# A minibinder for Pseudomonas acyl carrier protein

Our target was acyl carrier protein from Pseudomonas: MDITSDPETLIYSIVADKKHLPHSQMTRDKRFRDDLAVNSMDALEILIMVEDQFSIEIPDEVSIDFATVGQLIEHVEVSRYRPIK

We started from this minibinder: SPNVARYRAAAGRSVEGFSDEQVELVVKLGRKKGRARGLRFDPNDPADVEHFARKAVRILGPDELARYLEAMAQ

Predicted starting complex, target first:
Amino acid sequence: MDITSDPETLIYSIVADKKHLPHSQMTRDKRFRDDLAVNSMDALEILIMVEDQFSIEIPDEVSIDFATVGQLIEHVEVSRYRPIK
Amino acid sequence: SPNVARYRAAAGRSVEGFSDEQVELVVKLGRKKGRARGLRFDPNDPADVEHFARKAVRILGPDELARYLEAMAQ
């Protein structure tokens, strides 16, 4: 799960741990609100943990638009580093 | 509180309009959540404070954030 894991596996771990669900139940099509009962505070924590894990910044305007776990994974896969000035 | 002035300088516009108590609670919230999850969050690092405050305001919105901060004040 650690250094050899891709973003998908690590993000599944973060979300599953936050919601106290088995990691094996995570799929890309799981909806944060409707399937996983992620509220706004949960979302804040998940996003901060993901940004820290991958050393990236998820833009503020898209932080509230992720409907599914897969959408978050896709953003991380294309944004593998924190923007640098 | 002298710590509040330092936090306001670090968080900039993200905490504009917050009371001193609210600023301190935002920092405490970030520190509590960071420690609980093992995140690197340093309340003395201006970048960490500004980033957390901006995300908290954007994601929670002013009403939900205010309710959360009031609950933490008890």

Every structure and binding effect I describe was computed, not observed in an experiment.

## K33R

The first variant carried K33R. In the starting design, our baseline, K33 in helix 2 lay against target M41 and E45 and formed a salt bridge with E45. The mutation was predicted to leave a poorer binder. The complex could not be modelled with confidence, so no contacts explained why keeping the charge was not enough.

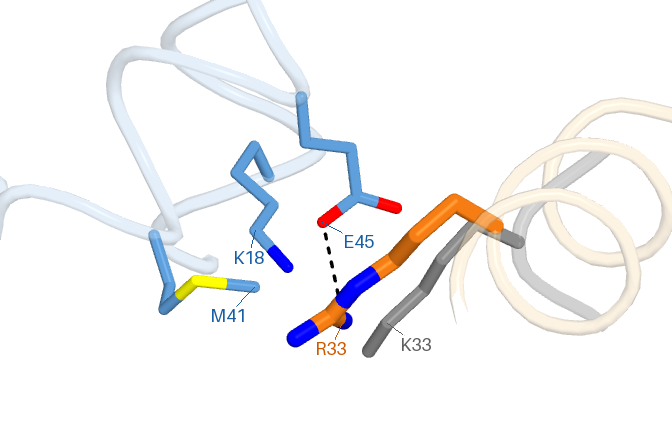
K33R beside target K18, M41 and E45, with the old side chain gray, the new one orange and target residues blue. The close-ups each come from a single predicted structure, whose polar contacts are dashed; the description keeps to bonds found in a majority of the models.

## A56V

A56V changed a helix 3 alanine that only grazed target L44. With this mutation, the complex was expected to form less readily. No reliable binding geometry emerged, and I suspect the branched valine needed more room than the site offered.

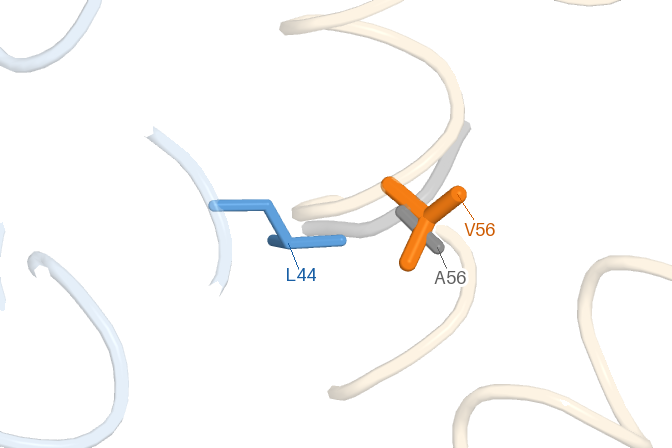
A56V beside target L44.

## I59Y

I59Y replaced a helix 3 isoleucine that rested on target L44, L47 and S63. I'd call it a predicted loser for binding. The binder's placement became uncertain, perhaps because a large ring fitted this patch poorly.

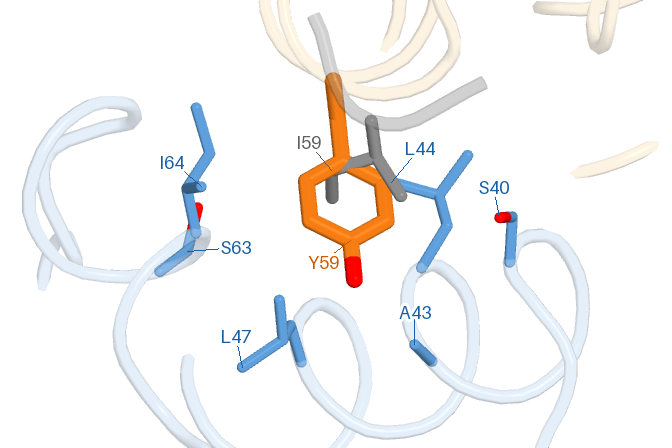
I59Y near target L44, L47 and S63.

## I59W

I59W put tryptophan in place of that same isoleucine, against target L44, L47 and S63. The computed verdict was an impaired binder. Again there was no dependable model, but both results suggested limited space for aromatics.

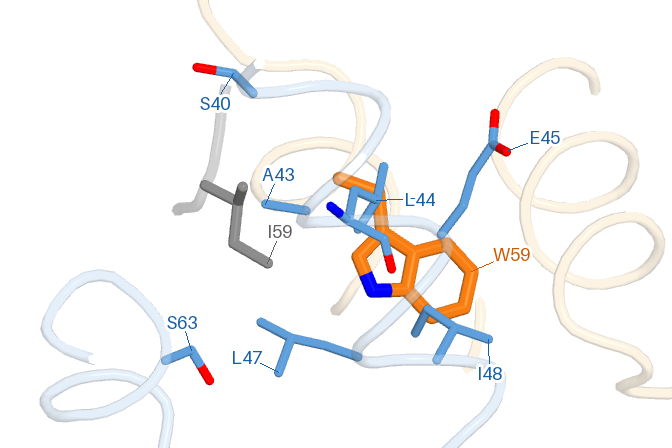
I59W laid onto the earlier design's pose, near target L44, L47 and S63.

## R37I

Back in helix 2, R37I replaced an arginine that leaned on target M49. The mutation was predicted to favor complex formation, and this variant became the baseline. Isoleucine touched target E45 as well as M49, although binder H51 lost contact with target E57. A compact hydrophobic side chain probably suited the methionine better than a flexible, charged one.

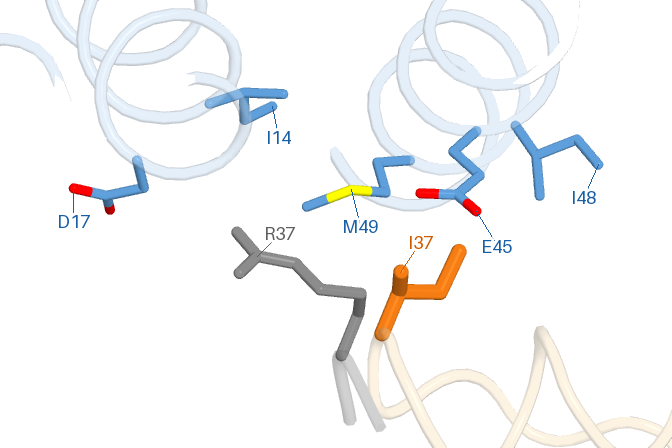
R37I near target E45, I48 and M49.

## F52D

F52D changed a helix 3 phenylalanine that sat against target L44 and I48. Compared with the baseline, it was predicted to leave a far poorer binder. No trustworthy complex emerged. Aspartate presumably removed hydrophobic packing and put a charge where burial was costly.

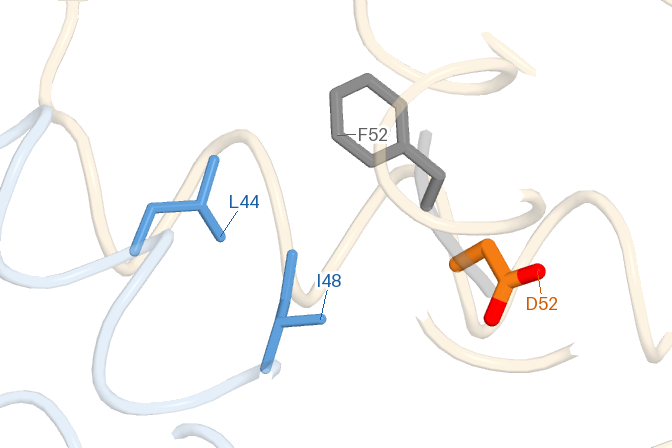
F52D beside target L44 and I48.

## R58I

R58I replaced a helix 3 arginine that touched target D60 and hydrogen-bonded to its backbone. The complex was expected to form more readily, so R58I joined R37I in the baseline. Isoleucine kept the D60 contact without the hydrogen bond, while binder L39 lost target M49. Those contacts did not explain the gain.

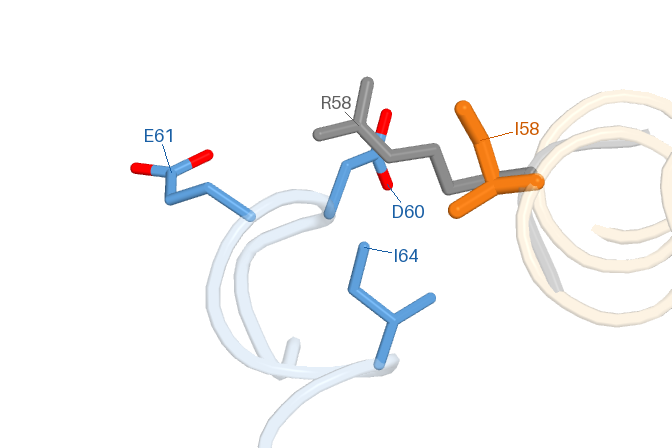
R58I near target D60, E61 and I64.

## K55I

K55I changed a helix 3 lysine that formed salt bridges with target E51 and D60, and hydrogen bonds with target S63 and the backbone of target I58. I'd call this a heavy loser for predicted binding. The binder could no longer be placed reliably, probably because isoleucine could supply none of those polar interactions.

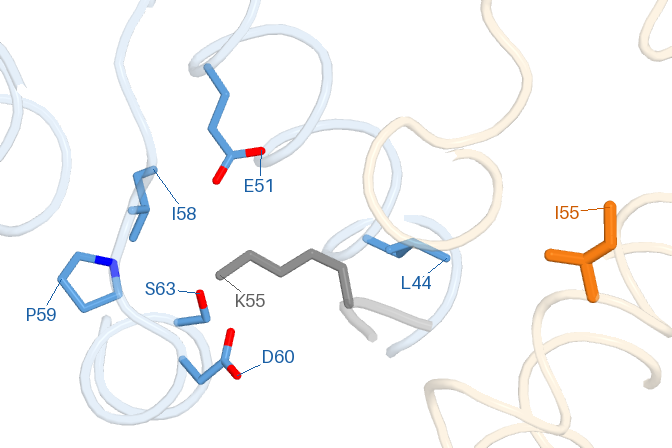
K55I laid onto the earlier design's pose, near target E51, I58, D60 and S63.

## K33R on R37I/R58I

K33R came up again on the R37I/R58I baseline, where the lysine still touched target M41 and paired with E45. The computed verdict was a roughly equivalent binder, and the baseline stayed. Arginine kept those contacts but sat near the like charge of target K18. Binder L39 regained target M49 while binder I58 lost target D60, so gains and costs may have cancelled.

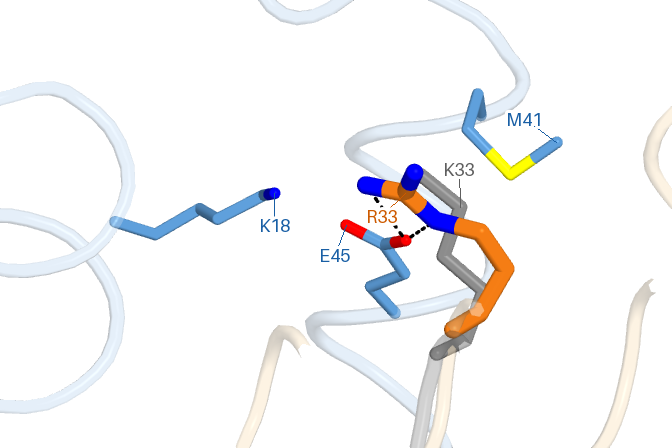
K33R beside target K18, M41 and E45.

## Y68M

Over in helix 4, Y68M replaced a tyrosine that rested on target M41. It was predicted to strongly disfavor complex formation. The methionine still reached M41, but binder I59 lost target S63. Perhaps a broad, rigid ring gave support that a flexible chain could not.

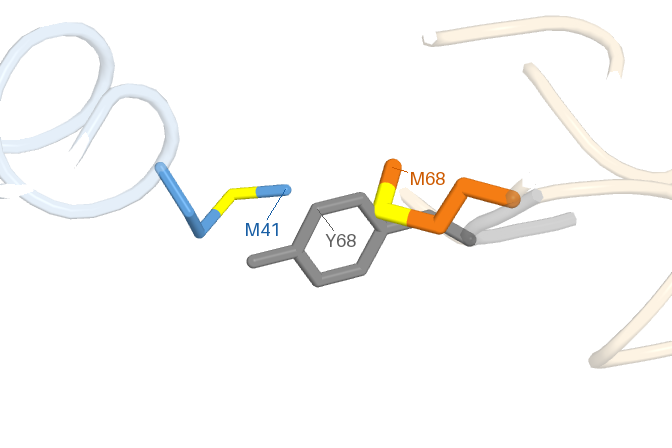
Y68M beside target M41.

## G34L

G34L added a side chain at a helix 2 glycine that had no consistent contact with the target. It was predicted to make a better binder and was carried into the baseline. Leucine reached target I48, and binder L39 regained target M49, although binder K33 kept only its salt bridge to target E45 and its contact with target M41. Leucine probably filled a hydrophobic gap and may also have steadied the helix.

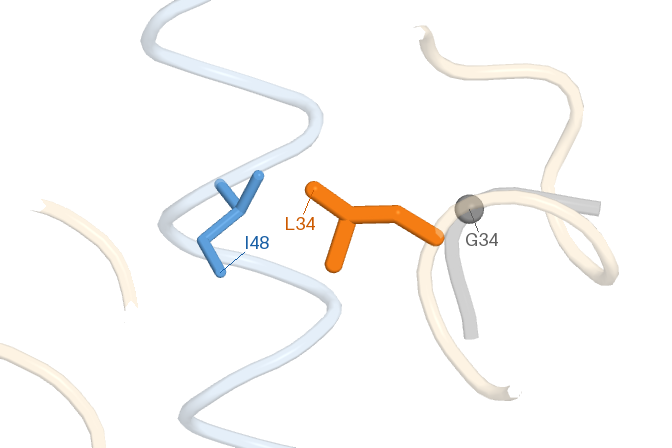
G34L beside target I48.

## Y68M on G34L/R37I/R58I

Y68M was then made on this baseline, with the tyrosine still against target M41. The complex was expected to form far less readily. Methionine kept that contact and no others changed, so the contacts offered no explanation. Seeing this on two backgrounds pointed me toward the tyrosine itself, rather than the earlier loss at target S63.

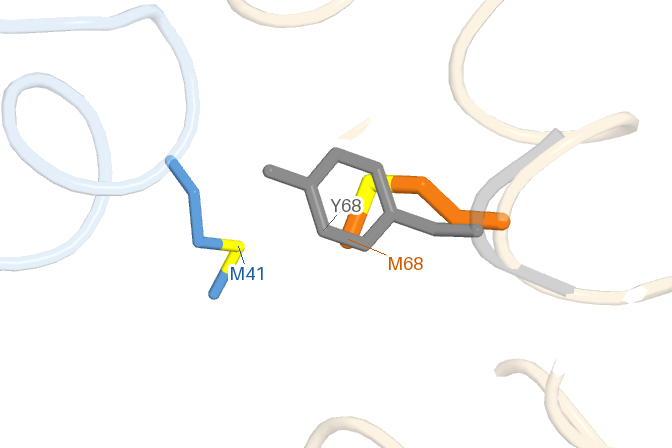
Y68M beside target M41.

## A56Q

A56Q put glutamine at the helix 3 alanine that brushed target L44. I'd call it a predicted loser by a wide margin. The modelling settled on no convincing complex. Taken with valine, this suggested a tight site, where glutamine's polar amide may have added a further cost.

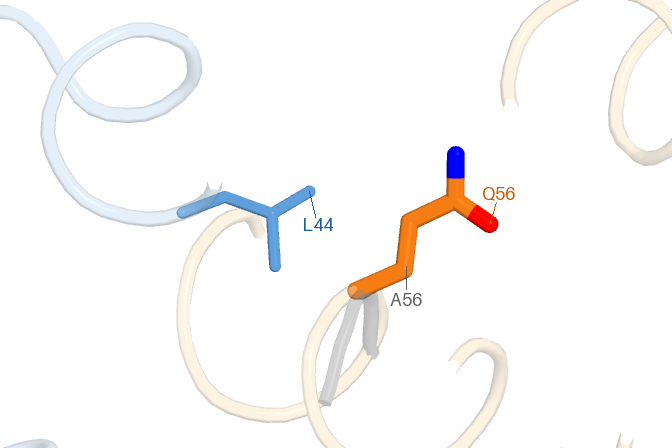
A56Q beside target L44.

## L60I

L60I changed a helix 3 leucine that nestled against target S40, M41 and L44. The computed verdict was a severely impaired binder. Isoleucine kept S40 and M41 but lost L44, and binder R54 lost its salt bridge with target E57. These side chains are isomers, so the position of the branch apparently mattered.

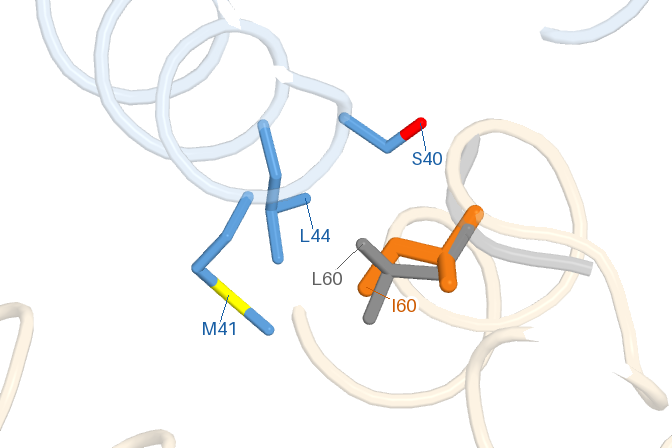
L60I beside target S40, M41 and L44.

## K33R on G34L/R37I/R58I

K33R was next made with G34L present, where the lysine touched target M41 and bridged to E45. Here it was predicted to favor complex formation, and it entered the baseline. Arginine kept both interactions and added packing against E45, though it lay near target K18 and binder K55 lost its bridge to target E51. Restoring the packing lost with neighboring G34L may explain why arginine helped only on this background.

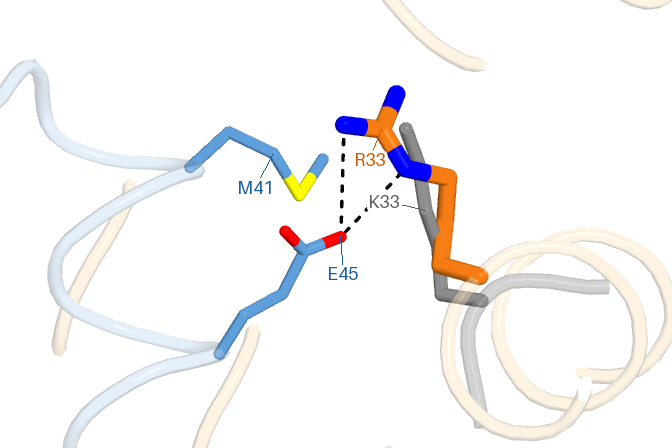
K33R beside target M41 and E45.

## R33L

R33L replaced that arginine, which touched target M41, paired with E45 and sat near K18. It was predicted to leave a far poorer binder than the baseline. Leucine touched E45 but lost M41 and the salt bridge. Binder H51 regained target E57 and binder K55 regained target E51, but these apparently could not make up for a long, positive side chain.

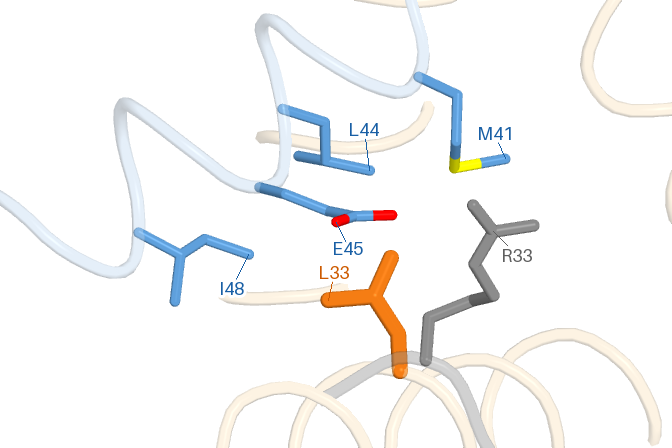
R33L near target M41, L44, E45 and I48.

## I59L

I59L changed the helix 3 isoleucine lying on target L44, L47 and S63. The complex was expected to form less readily, so the baseline stayed. Leucine kept those contacts and added target I64, but binder L60 lost target L44. The extra reach may have come at its neighbor's expense.

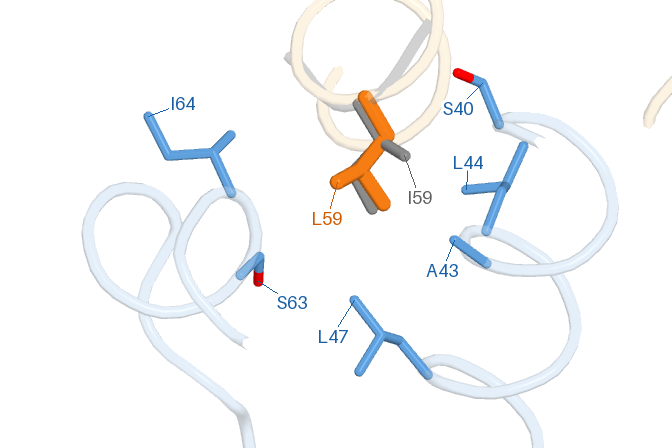
I59L near target L44, L47, S63 and I64.

## K33R/G34L/R37I/R58I

The best design overall carried K33R/G34L/R37I/R58I and was predicted to bind far better than the start, with a confidently modelled interface.

Its sequence was: SPNVARYRAAAGRSVEGFSDEQVELVVKLGRKRLRAIGLRFDPNDPADVEHFARKAVIILGPDELARYLEAMAQ

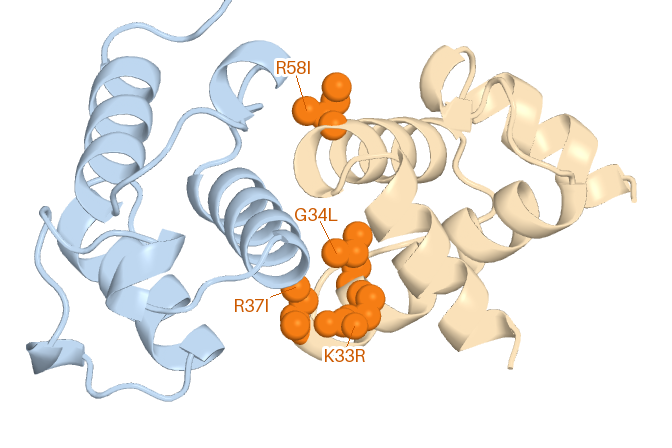
The whole final complex, with the target pale blue, the binder pale orange and the K33R/G34L/R37I/R58I side chains as orange spheres.

So what did this target want? The predictions favored closely fitted hydrophobic side chains along target M41, L44, L47, I48 and M49. On the binder, that meant aliphatic L34, I37, I59 and L60 and aromatic F52 and Y68, with a small alanine at 56.

Around that patch, they favored positive charges with acidic partners: binder R33 with target E45, once L34 was present, and binder K55 with target D60. At binder positions 37 and 58, where arginine made no salt bridge, isoleucine was preferred.

They argued against enlarging binder A56, putting aromatics at 59, aspartate at 52 or methionine at 68, and trading the charges at 33 or 55 for hydrophobic groups. Even exchanging leucine and isoleucine at 59 or 60 weakened predicted binding, so shape appeared to matter as well as hydrophobicity.